The target was an mRNA interferase with this sequence: MDYQWNIFWADLNPVKGSEQAGIRPVLVVSEEAVNQALPIVTVLCITSLKPGRKIYPIEVMLTPEDSHLPQSSIVMAHQVRSISKDRLTGKCGYIDNDVCKEKIKNVIRLYLDLL

The starting binder was an antibody Fv: VH: QVQLVQSGAEVKKPGASVKVSCKAFGYTFTDYYMHWVRQAPGQGLEWVGWILIGSGKTNYAQKFQGRVTMTRDTSISTAYMELSRLRSDDTAVYYCARLEYDSDREEWSVYWGQGTMVTVSS VL: DIQMTQSPSSVSASVGDRVTIACRASQSVDINLNWYQQRPGKAPQLLIYAARYRPSGVPSRFSGSGSGTDFTLTINSLQPEDFATYYCQQLELQVMTFGGGTKLEIK

Structure prediction before any mutation:
């Protein structure tokens, strides 16, 4: 299974929920050879784009064509997380556009003060 | 407040065309796919295709290639499905539907239009 | 093309019964499987998404399970309003495929 640049449903809730936990889309950004070797991946959280939501410099707006998700969304570099692969419950989208990938890499560089 | 309102019932003869409309309320129309699904009387649900509202790109089920055209008018938040060269087995209720993921609620939703009955008879 | 096979095609049951409906995909769809309830003359309503999650407002007597190719909808303690037709539906990158439906009738 390839991870990098794929969007998965992820269960990011704490260990012991008393109610049914929800799932959210996450984009795997960690390098694929490392993804195949380790039990964890590094993801960026994705949020739905709602009216009036501003796109900040550490975020990228994704059209449905960019992400293959059902709606416009925002990937957020400041919502970077390393999570167990066990929290990934199914593929729901992907990014295959190199321009979009480069935008996402750039907001990660900006957020983490790399360049 | 999300609502999809479809045009009224149509009666058509074989060989004619029909154009069903679906007006969207309560959300940013151009940010979503719009799906069309039909259901013949007493039968199951059948996917017709989708239109990506922002770009106008379409994808049709193979069965409908060459007979269906999906369009939209973003100025009035309305999607359209036109089916040509109608046959009696095109008699069905036609639904528009929109999928949504709400990140605040961590929840999927599907919003359906009320359906448009299209009857094809001699 | 992914085919969805639903069984049984119909079931008769009484209020208070437990009913199980099966859905099989011709190839893996991971957890990308939805369940819908449809009352006569109405549009379908989403009942379960991503194999097992209930949207707000769906009673807890409805539960879904499965992944890959084999999925189950379970209704515990049937209520009068549960007599309807149920459809599974896979969504692979925005392409929808529905099962044939299961009509749940009052005994």
């Amino acid at each position: 299974m390839d991870y990098q640049w794929n969007i998965f449903w992820a269960d990011l809730n704490p260990v012991k929920g008393s109610e049914q936990a929800g799932i959210r889309p996450v984009l795997v950004v960690s390098e694929e050879a490392v993804n195949q070797a380790l039990p964890i991946v590094t993801v960026l959280c994705i949020t739905s784009l709602k009216p009036g939501r501003k796109i900040y410099p550490i975020e990228v707006m994704l059209t449905p064509e960019d992400s293959h998700l059902p709606q416009s969304s925002i990937v957020m570099a400041h919502q970077v997380r390393s999570i167990s692969k066990d929290r990934l419950t199914g593929k729901c989208g992907y990014i295959d556009n190199d321009v979009c990938k480069e935008k996402i890499k750039n907001v990660i560089r900006l957020y983490l003060d790399l360049l | 407040q999300v609502q999809l309102v479809q045009s009224g019932a149509e009666v058509k003869k074989p060989g004619a065309s029909v154009k069903v409309s679906c007006k969207a309320f309560g959300y940013t129309f151009t940010d979503y796919y719009m799906h069309w699904v039909r259901q013949a009387p007493g039968q199951g649900l059948e996917w017709v295709g989708w239109i990506l509202i922002g770009s106008g790109k379409t994808n049709y089920a193979q069965k409908f290639q060459g007979r269906v055209t999906m369009t939209r008018d973003t100025s009035i938040s309305t999607a359209y499905m036109e089916l040509s060269r109608l046959r009696s087995d095109d008699t069905a209720v036609y639904y528009c539907a929109r999928l949504e993921y709400d990140s605040d609620r961590e929840e999927w939703s599907v919003y359906w239009g009320q359906g448009t009955m299209v009857t094809v008879s001699s | 093309d992914i085919q969805m096979t639903q069984s049984p095609s119909s079931v008769s049951a009484s209020v208070g019964d437990r009913v199980t409906i099966a859905c099989r995909a011709s190839q893996s769809v991971d957890i990308n499987l939805n369940w819908y309830q449809q009352r006569p003359g109405k549009a379908p309503q989403l009942l379960i998404y991503a194999a097992r999650y209930r949207p707000s407002g769906v009673p807890s007597r409805f539960s879904g399970s499965g992944s890959g190719t084999d999925f189950t909808l379970t209704i515990n303690s049937l209520q009068p309003e549960d007599f309807a037709t149920y459809y599974c539906q896979q969504l692979e990158l925005q392409v929808m495929t529905f099962g044939g439906g299961t009509k749940l009738e009052i005994k």

Antibody residues carry H: or L: for the heavy or light chain and are numbered sequentially along each; target residues have no prefix. All structures and outcomes here were computed, and none rests on a binding measurement.

At the starting site, CDR-H3 lay against strand residues Trp9, Ile23 to Pro25, Thr47 and Ser48, and formed salt bridges with Arg24 and Lys50. CDR-H1 and CDR-H2 covered helical Pro64 and Glu65 and the Pro70 to Ser72 loop, while CDR-L1 met Thr89 to Lys91. Each variant was compared with the reference, the best design up to that point.

The first variant was H:Asp31→Leu/L:Tyr53→Phe. The CDR-H1 aspartate had hydrogen-bonded to Ser72 through both side chain and backbone, and the CDR-L2 tyrosine had rested on Gly22 and Ile23. Under these mutations, predicted affinity went down. H:Leu31 kept the backbone bond and touched Leu49 and Ser72, while L:Phe53 lay against Ala21 and Ile23. Removing polar groups may have cost more than the new packing returned, though neither mutation was isolated.

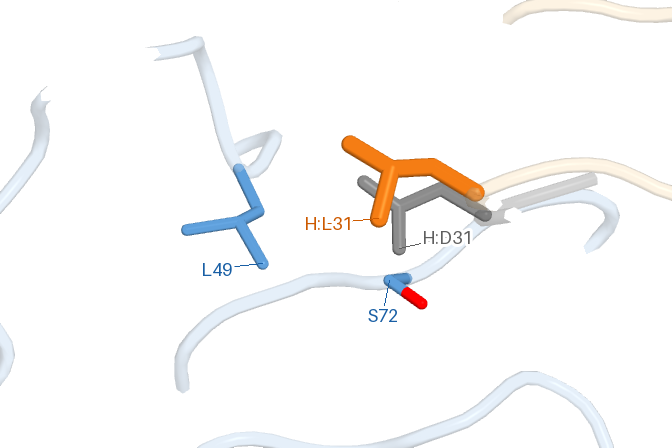
H:Asp31→Leu beside Leu49 and Ser72, with the old side chain gray, the new one orange and target residues blue. Here and below, any dashes link polar atoms that lie close in one sampled model; the discussion ignores those that don't recur across predictions.

In H:Leu99→Val/L:Ile31→Leu, the original CDR-H3 leucine had only grazed Pro70, and the CDR-L1 isoleucine had contacted Trp9 and Thr89. Binding-wise, the variant was predicted to be essentially unchanged. H:Val99 settled against Pro70, and L:Leu31 added a backbone hydrogen bond with Thr89 but left Trp9. Gains and losses may have cancelled, and the starting design remained the reference.

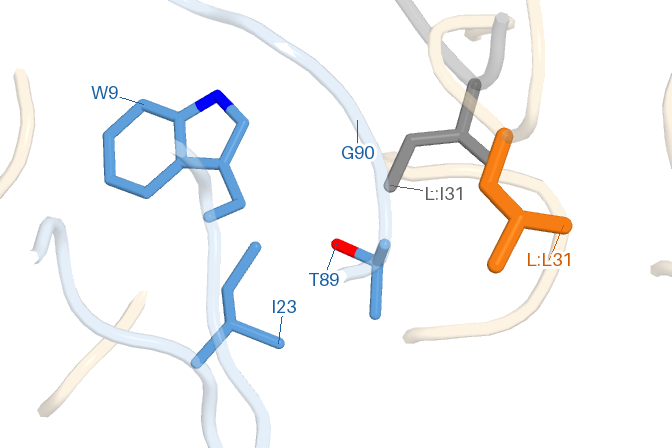
L:Ile31→Leu with Trp9, Ile23, Thr89 and Gly90.

H:Glu106→Gln neutralized a CDR-H3 residue that had touched Gly22 and formed a salt bridge with Arg24. With glutamine swapped in, the modelled antibody bound much like the reference. H:Gln106 stayed on Gly22 and hydrogen-bonded to Asn13, and L:Tyr49 gained contact with Ile23, perhaps offsetting the lost salt bridge. The mutation was not kept.

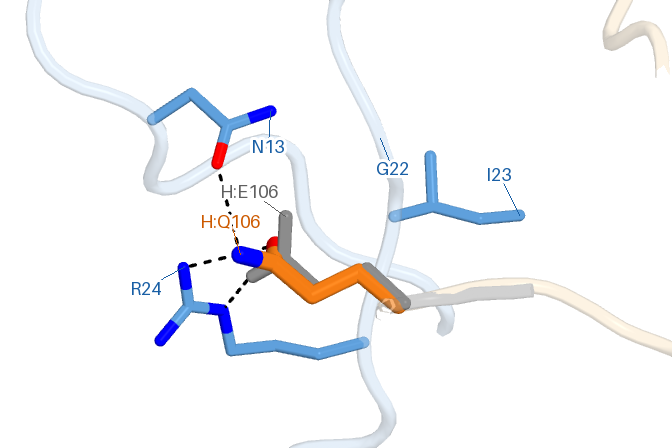
H:Glu106→Gln among Asn13, Gly22, Ile23 and Arg24.

H:Asp31→Glu/L:Asp30→Gly lengthened the acid bonded to Ser72 and removed a CDR-L1 side chain that had leaned on Gly90. As for its effect, the pair made no clear difference to computed binding and was set aside. H:Glu31 preserved the Ser72 bonds, while L:Gly30 had no lasting contact. This suggested that either acid could serve Ser72 and that L:Asp30 contributed little.

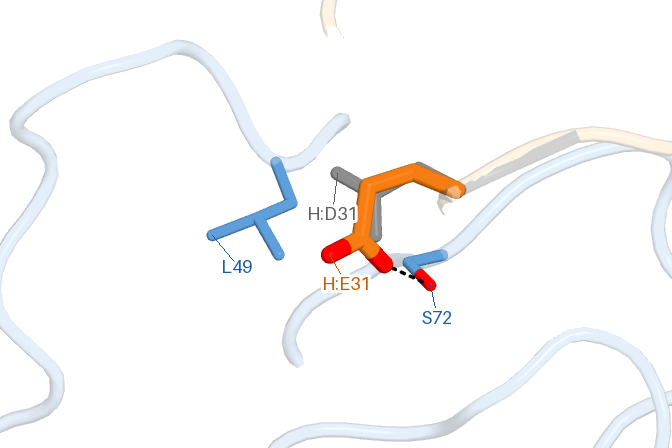
H:Asp31→Glu next to Leu49 and Ser72.

H:Trp108→Phe shrank a CDR-H3 aromatic that had lain against Trp9 and Pro70. Predicted affinity following this mutation turned out higher, and the variant became the reference. H:Phe108 merely brushed Pro70, so the contacts did not explain the gain. The smaller ring may have been easier to accommodate.

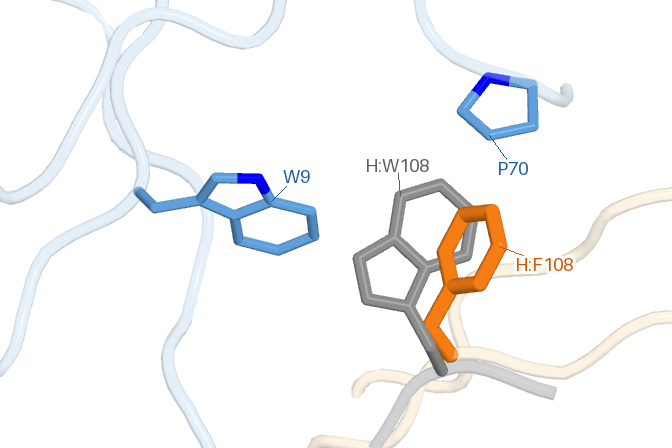
H:Trp108→Phe with Trp9 and Pro70.

H:Glu106→Gln was then made alongside H:Phe108, again replacing a glutamate that touched Gly22 and paired with Arg24. Under this mutation, computed affinity fell, so the glutamate stayed. Glutamine reached Asn13 and Gly22 as before, but L:Tyr49 gained no contact this time. The lost salt bridge may have gone uncompensated, its cost depending on the surrounding residues.

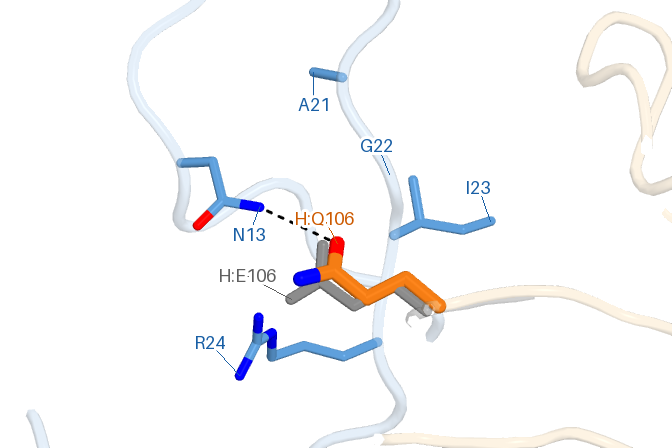
H:Glu106→Gln near Asn13 and the Ala21 to Arg24 stretch.

H:Leu52→Tyr altered the CDR-H2 residue resting on Pro64 and Glu65. In predicted binding, the variant was about level with the reference and was not adopted. Tyrosine covered the same residues, so its extra bulk and hydroxyl apparently found little more to use on this helix.

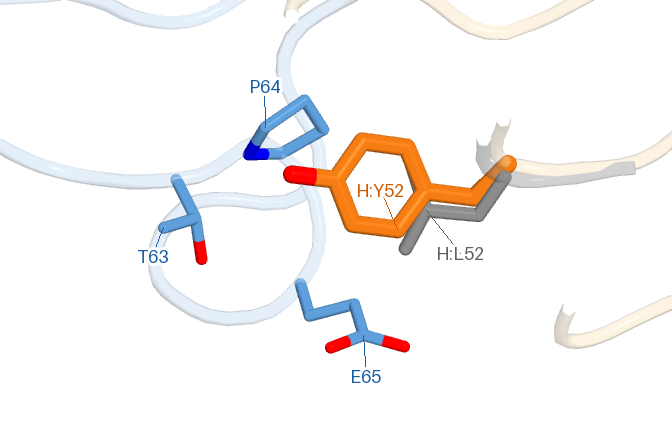
H:Leu52→Tyr beside Thr63, Pro64 and Glu65.

L:Asn32→Leu replaced a CDR-L1 amide that had hydrogen-bonded to the Lys91 backbone. With leucine swapped in, the antibody ended up a weaker predicted binder, and asparagine was retained. L:Leu32 contacted Trp9 and Gly90, while L:Ile31 lost Trp9. Elsewhere, L:Asp30 reached Thr89, and the backbones of H:Tyr33 and H:Tyr101 bonded to Pro70 and Ser48, respectively. These gains seemingly did not repay the loss of the Lys91 bond, which a leucine side chain cannot make.

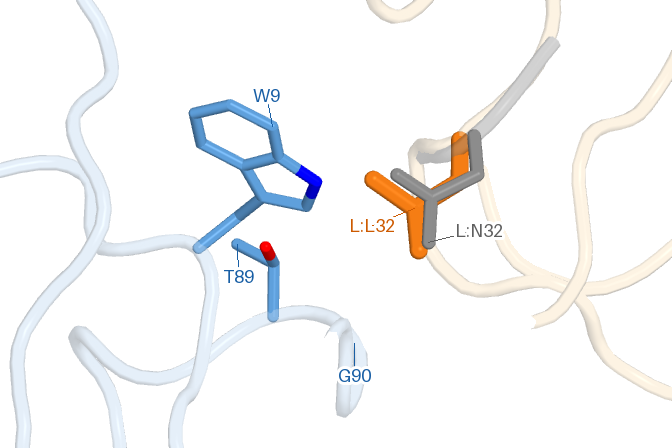
L:Asn32→Leu with Trp9, Thr89 and Gly90, the old binder overlaid on the new pose.

L:Tyr53→Phe/L:Leu93→Gly changed a tyrosine then lying on Ile23 and a CDR-L3 leucine touching Tyr94. As for binding, the pair had little predicted effect and was not carried forward. L:Phe53 held on to Ile23, and L:Gly93 made no stable contact. Neither the hydroxyl nor the leucine side chain appeared essential here.

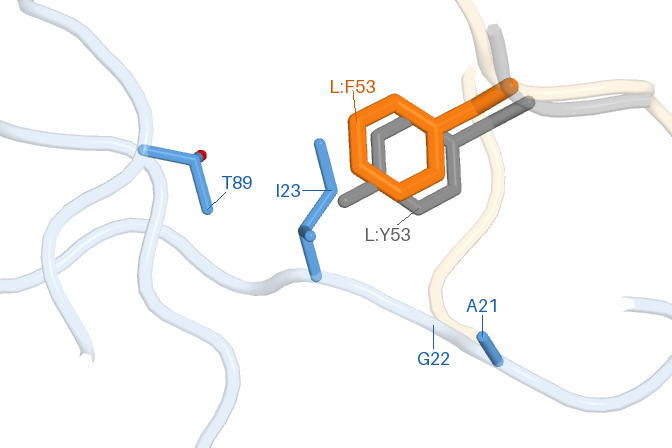
L:Tyr53→Phe near Ala21, Gly22, Ile23 and Thr89.

In L:Asp30→Ile/L:Ala51→Leu, the original aspartate had touched Gly90 and by then also bonded to the Lys91 backbone; the CDR-L2 alanine had no persistent contact. Computed affinity following these mutations turned out higher, and both entered the reference. L:Ile30 nestled among Met1, Phe8, Leu88, Thr89 and Gly90 and bonded backbone to backbone with Lys91, whereas L:Leu51 only skimmed Thr89.

The heavy chain's contacts shifted too. H:Tyr33 bonded to the Pro64 backbone, H:Leu99 met Pro70 and H:Tyr101 met Ser48, while H:Asp31 left Ser72. Isoleucine filling a largely hydrophobic patch was a plausible cause of the gain, but the mutations were not tested separately.

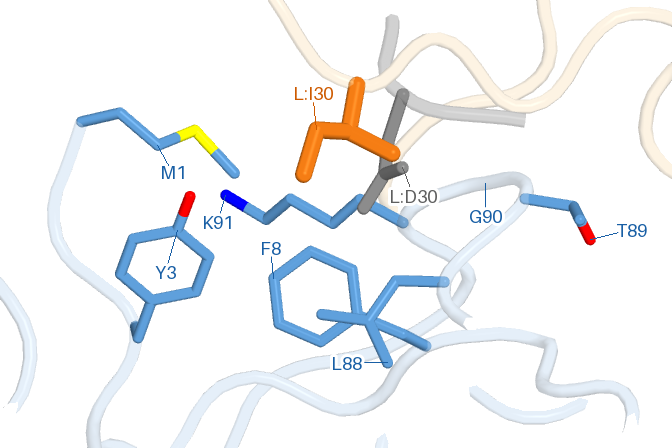
L:Asp30→Ile among Met1, Tyr3, Phe8 and Leu88 to Lys91, the old binder overlaid on the new pose.

H:Tyr101→Trp enlarged a CDR-H3 ring that had sat against Trp9, Pro25 and Ser48, with its backbone bonded to Gln71. Under this mutation, predicted affinity held roughly steady, and the reference stood. Tryptophan kept those contacts and added Arg24, Ile46 and Thr47. The wider footprint brought no clear benefit, which the contacts alone did not explain.

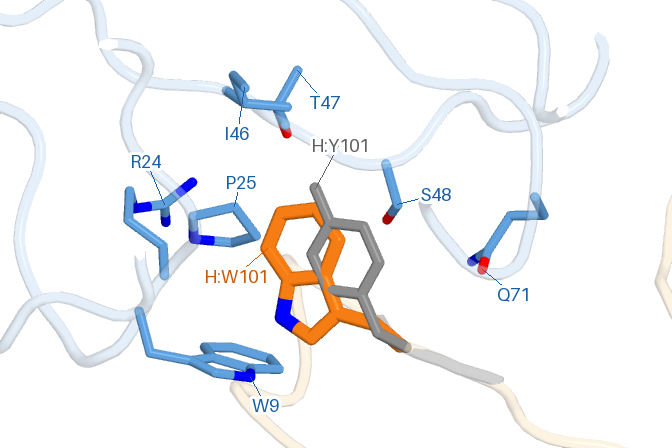
H:Tyr101→Trp with Trp9, Arg24, Pro25, Ile46 to Ser48 and Gln71.

H:Leu52→His/L:Leu91→Tyr replaced the leucine on Pro64 and Glu65 and a CDR-L3 leucine that scarcely reached Lys91. Binding-wise, the variant was predicted to be severely impaired and was dropped. It could not be placed reliably on the target, so its contacts were unknown. Histidine may have been too polar where leucine and tyrosine had served, or L:Tyr91 may have crowded nearby loops; the two effects could not be separated.

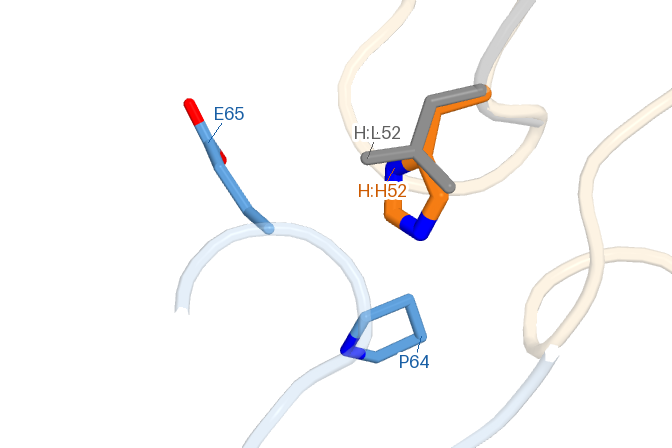
H:Leu52→His beside Pro64 and Glu65, the variant overlaid on the earlier design's pose.

H:Tyr101→Trp/L:Val29→Asp again replaced the tyrosine on Trp9, Pro25 and Ser48, now along with a CDR-L1 valine in glancing contact with Met1. With both swapped in, the antibody ended up a stronger predicted binder and became the reference. H:Trp101 repeated its wider footprint, and L:Asp29 lay against Met1. Since tryptophan alone had changed little, the aspartate probably tipped the balance, perhaps by seating CDR-L1 against the target's N-terminus. Whether it needed the tryptophan was not tested.

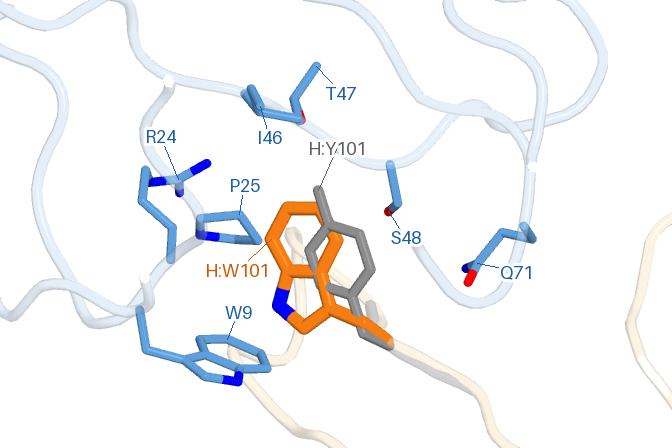
H:Tyr101→Trp amid Trp9, Arg24, Pro25, Ile46 to Ser48 and Gln71.

H:Tyr33→Leu changed a CDR-H1 residue that had covered Pro64 and Pro70 and hydrogen-bonded to the Pro64 backbone. As for its effect, it hurt modelled binding and was not kept. H:Leu33 touched Pro70 and bonded to it through the backbone but lost Pro64, while H:Asp31 regained its Ser72 contacts. Aromatic rings stack well on prolines, and leucine probably lacked both the reach and the hydroxyl to engage Pro64.

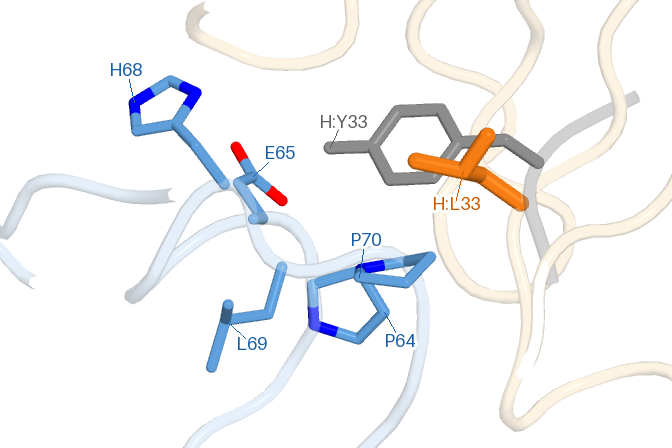
H:Tyr33→Leu with Pro64, Glu65 and His68 to Pro70.

The best design overall carried H:Tyr101→Trp/H:Trp108→Phe/L:Val29→Asp/L:Asp30→Ile/L:Ala51→Leu. It was predicted to bind far better than the start, with a confidently modelled interface.

Its sequence was: VH: QVQLVQSGAEVKKPGASVKVSCKAFGYTFTDYYMHWVRQAPGQGLEWVGWILIGSGKTNYAQKFQGRVTMTRDTSISTAYMELSRLRSDDTAVYYCARLEWDSDREEFSVYWGQGTMVTVSS VL: DIQMTQSPSSVSASVGDRVTIACRASQSDIINLNWYQQRPGKAPQLLIYALRYRPSGVPSRFSGSGSGTDFTLTINSLQPEDFATYYCQQLELQVMTFGGGTKLEIK

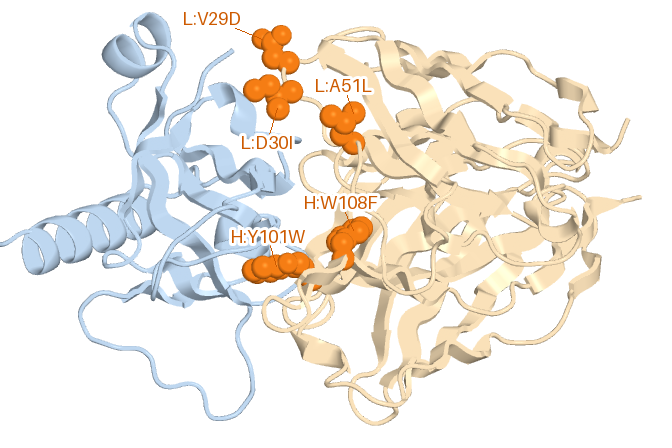
The whole final complex, with the target pale blue, the binder pale orange and side chains that differ from the start as orange spheres.

In the light chain, the predictions favored hydrophobic L:Ile30 against Met1, Phe8 and Leu88, accompanied by L:Leu51, with aspartate at L:29 and asparagine at L:32. In the heavy chain, they favored H:Tyr33 across Pro64 and Pro70, leucine or tyrosine at H:52, a large aromatic at H:101, and phenylalanine over tryptophan at H:108, where the ring finally rested on Trp9. The final model also paired H:Asp102 and H:Asp104 with Lys50, H:Lys57 with Glu65, L:Glu92 with Lys91, and H:Ser103 with Thr47 and Ser48, though none of these was varied.

The predictions disfavored leucine at H:33 or L:32, glutamine at H:106 once H:Phe108 was present, H:Leu31 combined with L:Phe53, and above all H:His52 combined with L:Tyr91.